# Side-chain replacements in a minibinder for a Mov34/MPN/PAD-1 protein

The target is a Mov34/MPN/PAD-1 family protein from the DPANN group.

Target sequence: MAWKIKHTVVHAILESAKHTYPDEFIALLGGNNKEQTITELVILPAIFGSEHAELRTDLLPFNANTVGSIHSHPGYSNRPSPEDLDTFAELGPIHLIVCEPFTEHNMAAYDQNGRKIQLQIVSEIQQK

Starting binder: SRERERERRARLIREYMAFLERLMADNERRAAGSPDDGRRATLEALIRNYQRNYDRLEALLAQ

Predicted starting complex, target first:
Amino acid sequence: MAWKIKHTVVHAILESAKHTYPDEFIALLGGNNKEQTITELVILPAIFGSEHAELRTDLLPFNANTVGSIHSHPGYSNRPSPEDLDTFAELGPIHLIVCEPFTEHNMAAYDQNGRKIQLQIVSEIQQK
Amino acid sequence: SRERERERRARLIREYMAFLERLMADNERRAAGSPDDGRRATLEALIRNYQRNYDRLEALLAQ
């Protein structure tokens, strides 16, 4: 079964990558691991120090809906670096990388071991 | 003390909430200045996404 992502989340990723360029955009992915769905972004507070790392640990219910990560590459490759692979192993089952030009075509999905996997963009995900 | 721990946690939650408020305000300005309906809708969806994160933190603060 392929992972599914809401098209609104894809558009949000692309807009955010364009806005932060030439810096990397980095966020976590919110969704449901059992359903293999991505339904929102969880933005990392880049302007907070080490105390925000503690806060994220203390927000376990918030983190419990986190399924993976997304980041942009300011460049033309959406392949994971060795550093990315270390991160993927820690942050969940699905990881997205988008490269220039920042379009849906240039977004790739990987599992926690850095193996490329399929991603299906959908208009709606019914959840209750 | 439990009181001091609760105060420290509340302070950290409020700092993260303030961060989200700044992101929402920035995206509101960008949406207001955007001539493209599609980009405007995307920025508004981002604001709603950040609002959900904010509301979850606010609920934690009330505990």

All structures and effects described here come from computation, and none has been measured by experiment.

## Around the target's Ile43

Given F19W+Y50I, binding to the target is predicted to rise sharply. On the binder's first helix, Phe19 lies against the target's Ile43, Pro45 and Phe48, whereas Trp19 covers Ile43, Leu44 and Pro45. On the second helix, Ile50 keeps the contact Tyr50 has with the target's Ile43. A broad ring and a compact branched chain may fit this nonpolar patch better, though their contributions cannot be separated. Both replacements are carried forward.

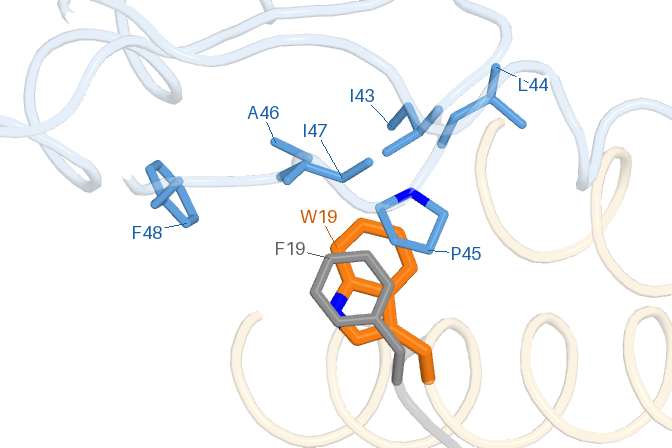
F19W beside the target's Ile43, Leu44, Pro45 and Phe48, with the old side chain gray, the new one orange and target residues blue. Each close-up shows one of several predicted models, with close polar atoms joined by dashes; the text counts only contacts that most of the models share.

## The second helix and the target's glutamates

For binding to the target, L46K+R52H is predicted to be very harmful. In the best design so far, the binder's Leu46 rests on the target's Ala12, and its Arg52 forms a salt bridge with the target's Glu40. The variant has no reliable docked structure. Lysine may bring charge into a nonpolar spot, while the shorter, mostly neutral histidine is a poor substitute for arginine. Neither is kept.

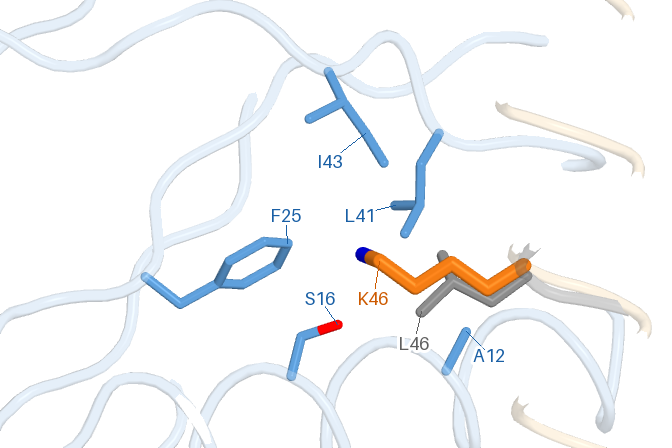
L46K, overlaid on the earlier design's pose, near the target's Ala12, Leu41 and Ile43.

With L43H+R52G, the predicted affinity falls. The binder's Leu43 packs against the target's Glu15, which His43 only grazes, and Gly52 has no side chain to reach the target's Glu40. The binder's Arg30 also loses its salt bridge to Glu15. Weaker pairing at both glutamates is a likely cost, and the variant is dropped.

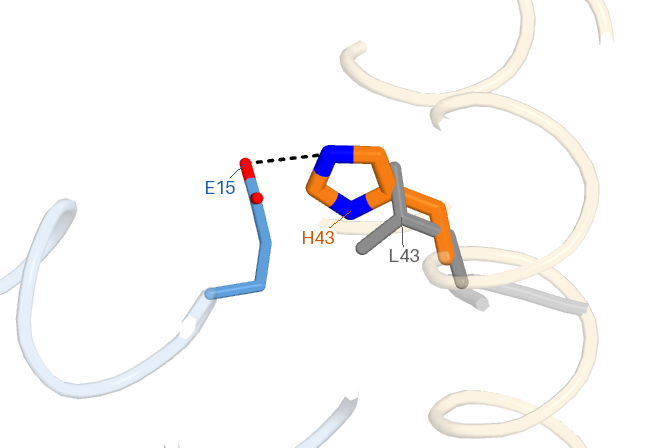
L43H beside the target's Glu15.

Predicted binding, given R56Y, drops steeply. The binder's Arg56 pairs with the target's Glu40 and leans on its Phe62, but with tyrosine no convincing complex emerges. An aromatic ring could suit Phe62, yet it cannot supply the positive charge, which appears to matter more. Arg56 stays.

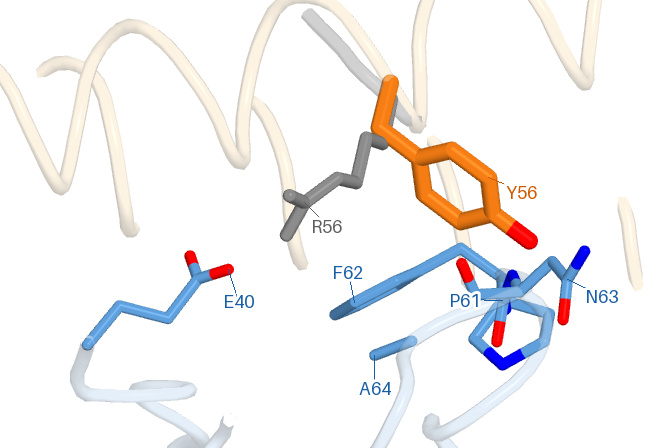
R56Y, overlaid on the earlier design's pose, near the target's Glu40 and Phe62.

## The first helix's outer surface

For binding, E28R is predicted to be beneficial. Neither Glu28 nor Arg28 on the binder's first helix makes lasting contact with the target, so contacts do not explain the gain. Reversing the charge might act at a distance or within the binder itself. Arg28 joins the best design so far.

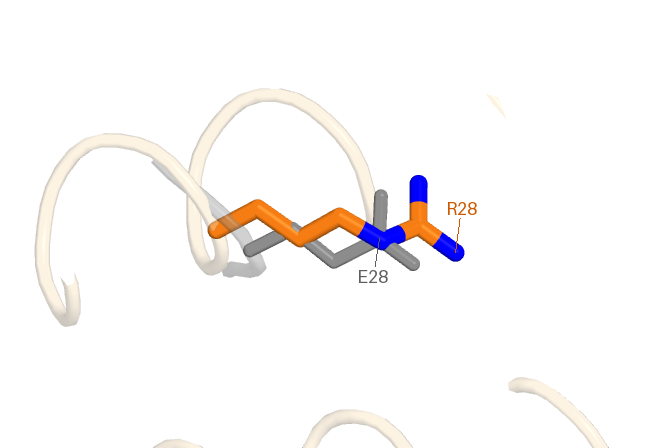
E28R, with no target residue close enough to be drawn.

## The target's strand and its flanks

With W19F+N49M, the modelled affinity falls. The binder's Phe19 touches the same target residues as Trp19, though with a smaller ring. On the second helix, Asn49 hydrogen-bonds to the backbone of the target's Leu41. Met49 packs against the target's Thr8, Val9 and Leu41 but loses that bond, and the binder's Asn53 loses its own to the backbone of Ile43. The added packing may not repay the lost bonds, although the smaller ring could also contribute. Both replacements are discarded.

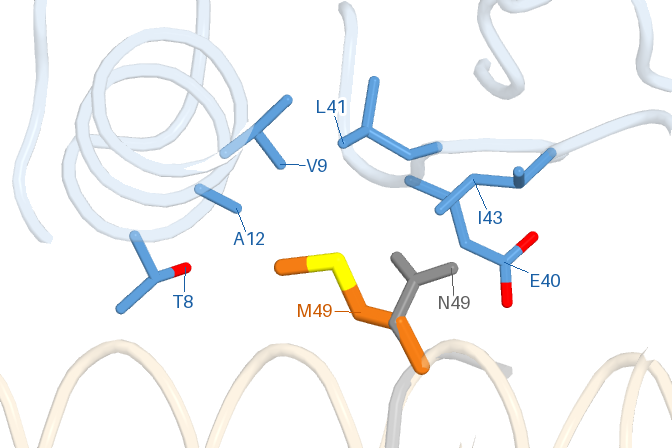
N49M near the target's Thr8, Val9 and Leu41.

Given R56Y again, now alongside the binder's Arg28, binding is predicted to drop heavily. This time there is a complex to inspect: Tyr56 only brushes the target's Pro61 and Phe62, and the salt bridge to Glu40 is gone. The binder's Asp26 gains a hydrogen bond to the target's His19, but its Thr42 and Leu43 come away from the target's Glu15. The repeated result supports a need for the charge pair, and Arg56 remains.

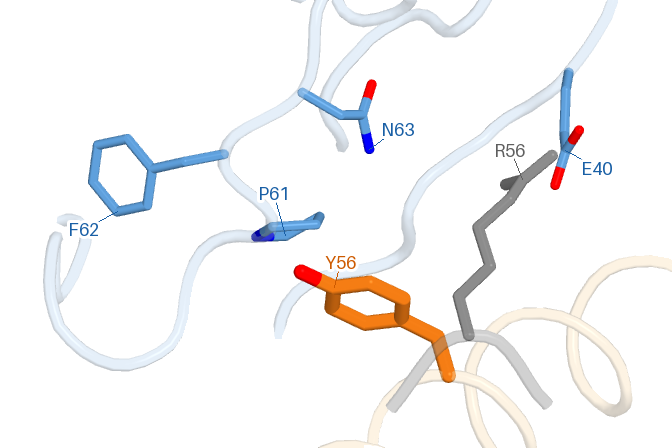
R56Y near the target's Glu40, Pro61 and Phe62.

For binding to the target, L43Y is expected to be harmful. The binder's Tyr43 keeps leucine's packing against the target's Glu15 and adds hydrogen bonds to Glu15 and His19. However, the binder's Arg30 loses its salt bridge to Glu15, just as in the His43 variant. A polar ring here seems to disturb a pairing worth more than the new bonds, so Leu43 is retained.

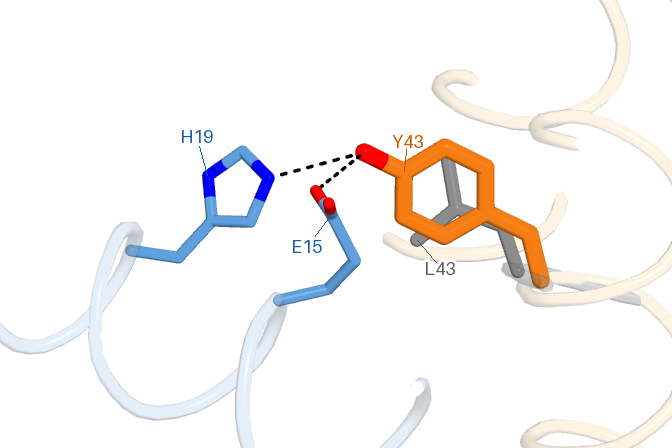
L43Y beside the target's Glu15 and His19.

With W19I+N53V, the computed affinity falls a long way, and the binder finds no dependable placement. Isoleucine offers much less surface than the binder's Trp19 spreads over the target's Ile43, Leu44 and Pro45. Valine cannot reproduce the hydrogen bonds from the binder's Asn53 to the backbone of the target's Leu41 and Ile43. Both new residues are also β-branched, which tends to disfavor helices. Either could be responsible, and neither is kept.

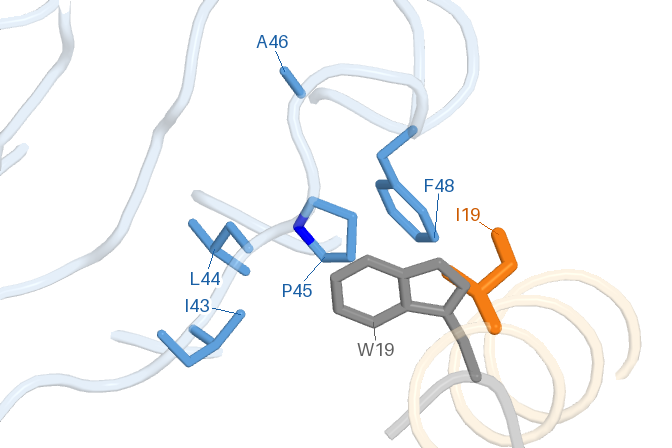
W19I near the target's Ile43, Leu44 and Pro45.

## The first helix's contact face

Binding, given L20F, is predicted to drop sharply. The binder's Leu20 makes only light contact with the target's Ile43, which might suggest room for something larger. Yet the phenylalanine variant yields no trustworthy complex. A rigid ring may fit poorly here, against either the target or the binder's own side chains. Leu20 stays.

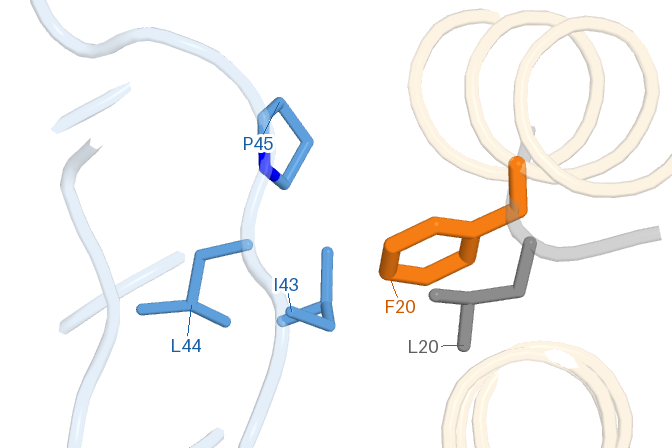
L20F near the target's Ile43, Leu44 and Pro45.

For predicted binding, R30L is very harmful. The binder's Arg30 forms a salt bridge with the target's Glu15 and lies against its His19. Leucine has neither the charge nor the reach, and the variant's position on the target becomes uncertain. This lone replacement suggests that Arg30 is an anchor, and the arginine is retained.

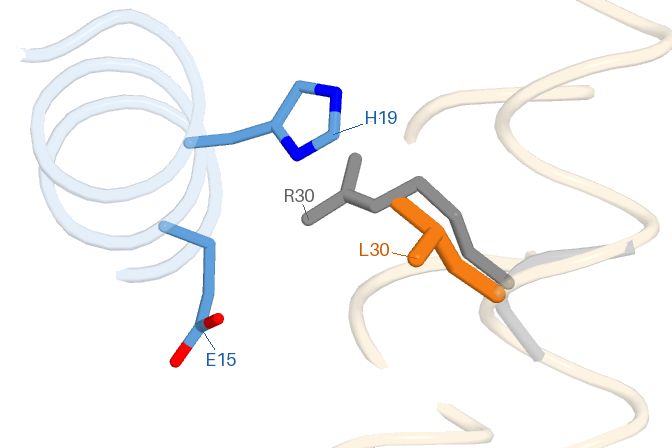
R30L near the target's Glu15 and His19.

With Y16L+R39E, the expected affinity falls steeply, leaving no credible bound arrangement. The binder's Tyr16 hydrogen-bonds to the backbone of the target's Ile43 and packs against its Pro45 and Leu55; leucine lacks both ring and hydroxyl. On the second helix, Arg39 pairs with the target's Glu15, which a glutamate would probably repel. The blame cannot be divided, and both replacements are dropped.

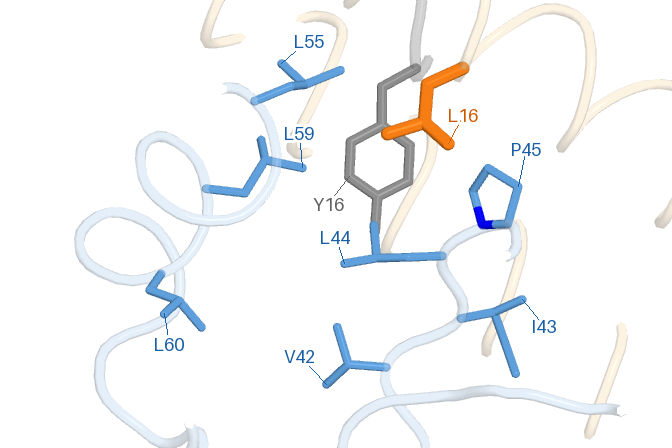
Y16L near the target's Ile43, Pro45 and Leu55.

## Both helices, from the target's Ile43 outward

Given L23Q+N53Q, binding is predicted to rise. The binder's Gln23 packs against the target's Ile43, which Leu23 hardly reaches at this stage. Its Gln53 gives up asparagine's hydrogen bond to the backbone of the target's Leu41, keeps the one to Ile43 and adds packing on Val42. Elsewhere, the binder's Tyr16 gains packing and a hydrogen bond with the target's Asn63, while its Thr42 and Leu43 leave the target's Glu15. Glutamine's longer, flexible chain may help it combine packing with polar contact, though neither replacement can be credited alone. Both are carried forward.

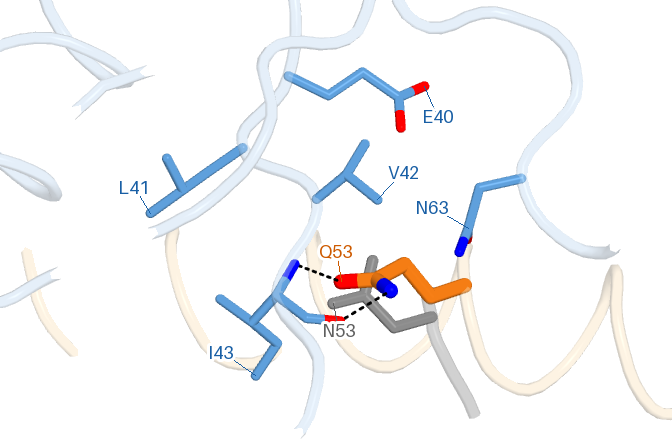
N53Q beside the target's Leu41, Val42, Ile43 and Asn63.

For binding to the target, L20H is predicted to be harmful. The binder's Leu20 now packs against the target's Ile43, and His20 does too, but the binder shifts. Its Gln53 gains a hydrogen bond to the backbone of the target's Leu41, and its Leu57 meets the target's Phe62, while its Arg9, Leu12 and Ile13 all lose Phe62. As with phenylalanine, a ring seems to fit position 20 less well than leucine, which stays.

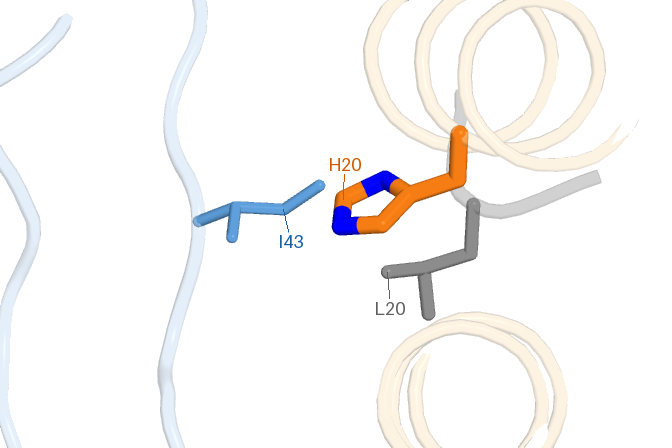
L20H beside the target's Ile43.

With R30M+I50R, the predicted affinity falls sharply, and no well-defined complex forms. Methionine approaches the length of the binder's Arg30 but cannot form its salt bridge with the target's Glu15. Arginine in place of the binder's Ile50 would put a charge beside the target's nonpolar Ile43. The result agrees with R30L, though position 50 may add to the loss. The variant is set aside.

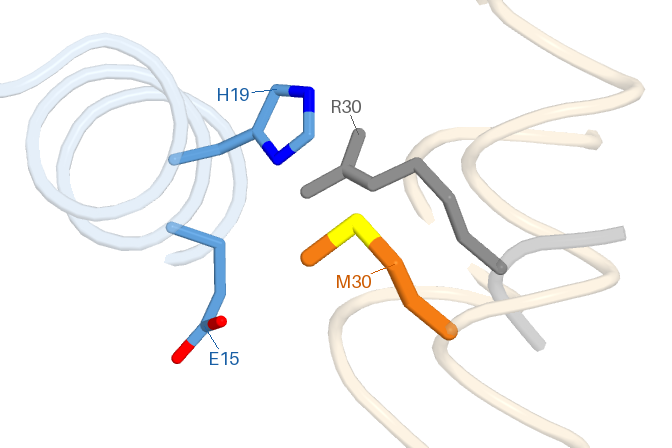
R30M near the target's Glu15 and His19.

Modelled binding, given R39K+Q53W, drops. The binder's Lys39 still packs against the target's Glu15 but loses arginine's salt bridge, so charge alone appears insufficient. Its Trp53 hydrogen-bonds to the target's Glu40 and packs against Val42, Phe62 and Asn63, at the expense of the bond to the Ile43 backbone. The binder's Asn49 gains contact with Glu40, but its Arg9, Leu12 and Ile13 again lose Phe62, perhaps displaced by the bulky ring. Neither replacement is kept.

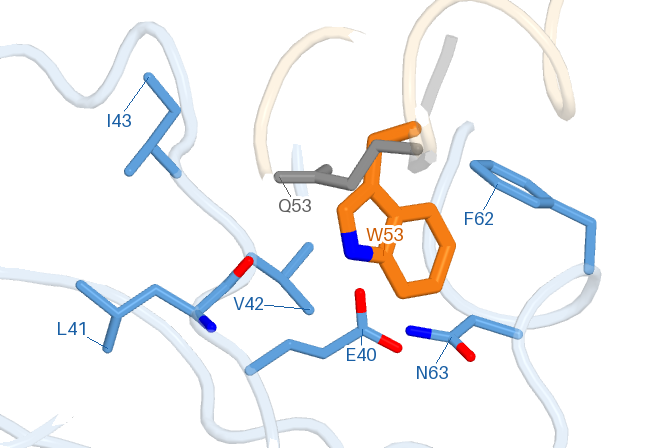
Q53W near the target's Glu40, Val42, Phe62 and Asn63.

## What this target wants from a binder

The best design overall carries F19W+L23Q+E28R+Y50I+N53Q. It is predicted to bind far better than the starting binder, with a confidently modelled interface.

Final binder: SRERERERRARLIREYMAWLERQMADNRRRAAGSPDDGRRATLEALIRNIQRQYDRLEALLAQ

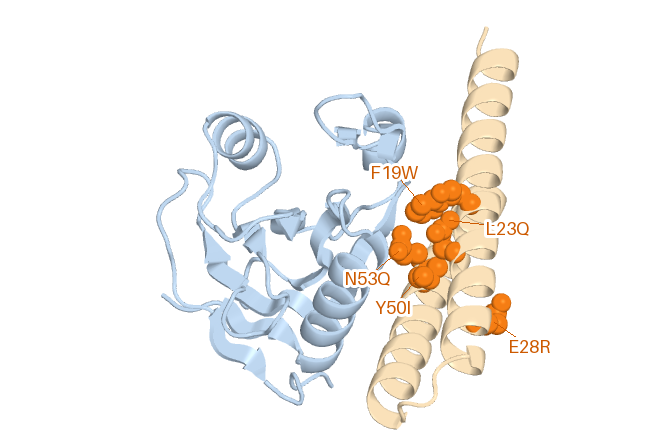
The final complex, with the target pale blue, the binder pale orange and side chains that differ from the start as orange spheres.

The predictions favor close packing around the target's Ile43, Leu44 and Pro45. The binder supplies it through aromatic Tyr16 and Trp19, aliphatic Leu20 and Ile50, and the chain of Gln23. Its Arg9, Leu12, Ile13 and Leu60 cover the target's Phe62 nearby.

They also favor side chains that hydrogen-bond to the target's strand backbone: the binder's Asn49 to Leu41, and its Tyr16 and Gln53 to Ile43. Arginines suit the flanking glutamates, with the binder's Arg30 and Arg39 at the target's Glu15 and its Arg56 at Glu40. The binder's Arg28 is favored without direct contact.

On the binder, the clearest things to avoid are rings at position 20, polar rings at 43 and loss of arginine at 30 or 56. Changes at 16, 39, 46, 49 and 52 fare poorly too, but appear only in pairs, so that evidence is weaker. In these predictions, extra contacts tend not to pay when they cost a salt bridge or a hydrogen bond to the backbone of the target's Ile43.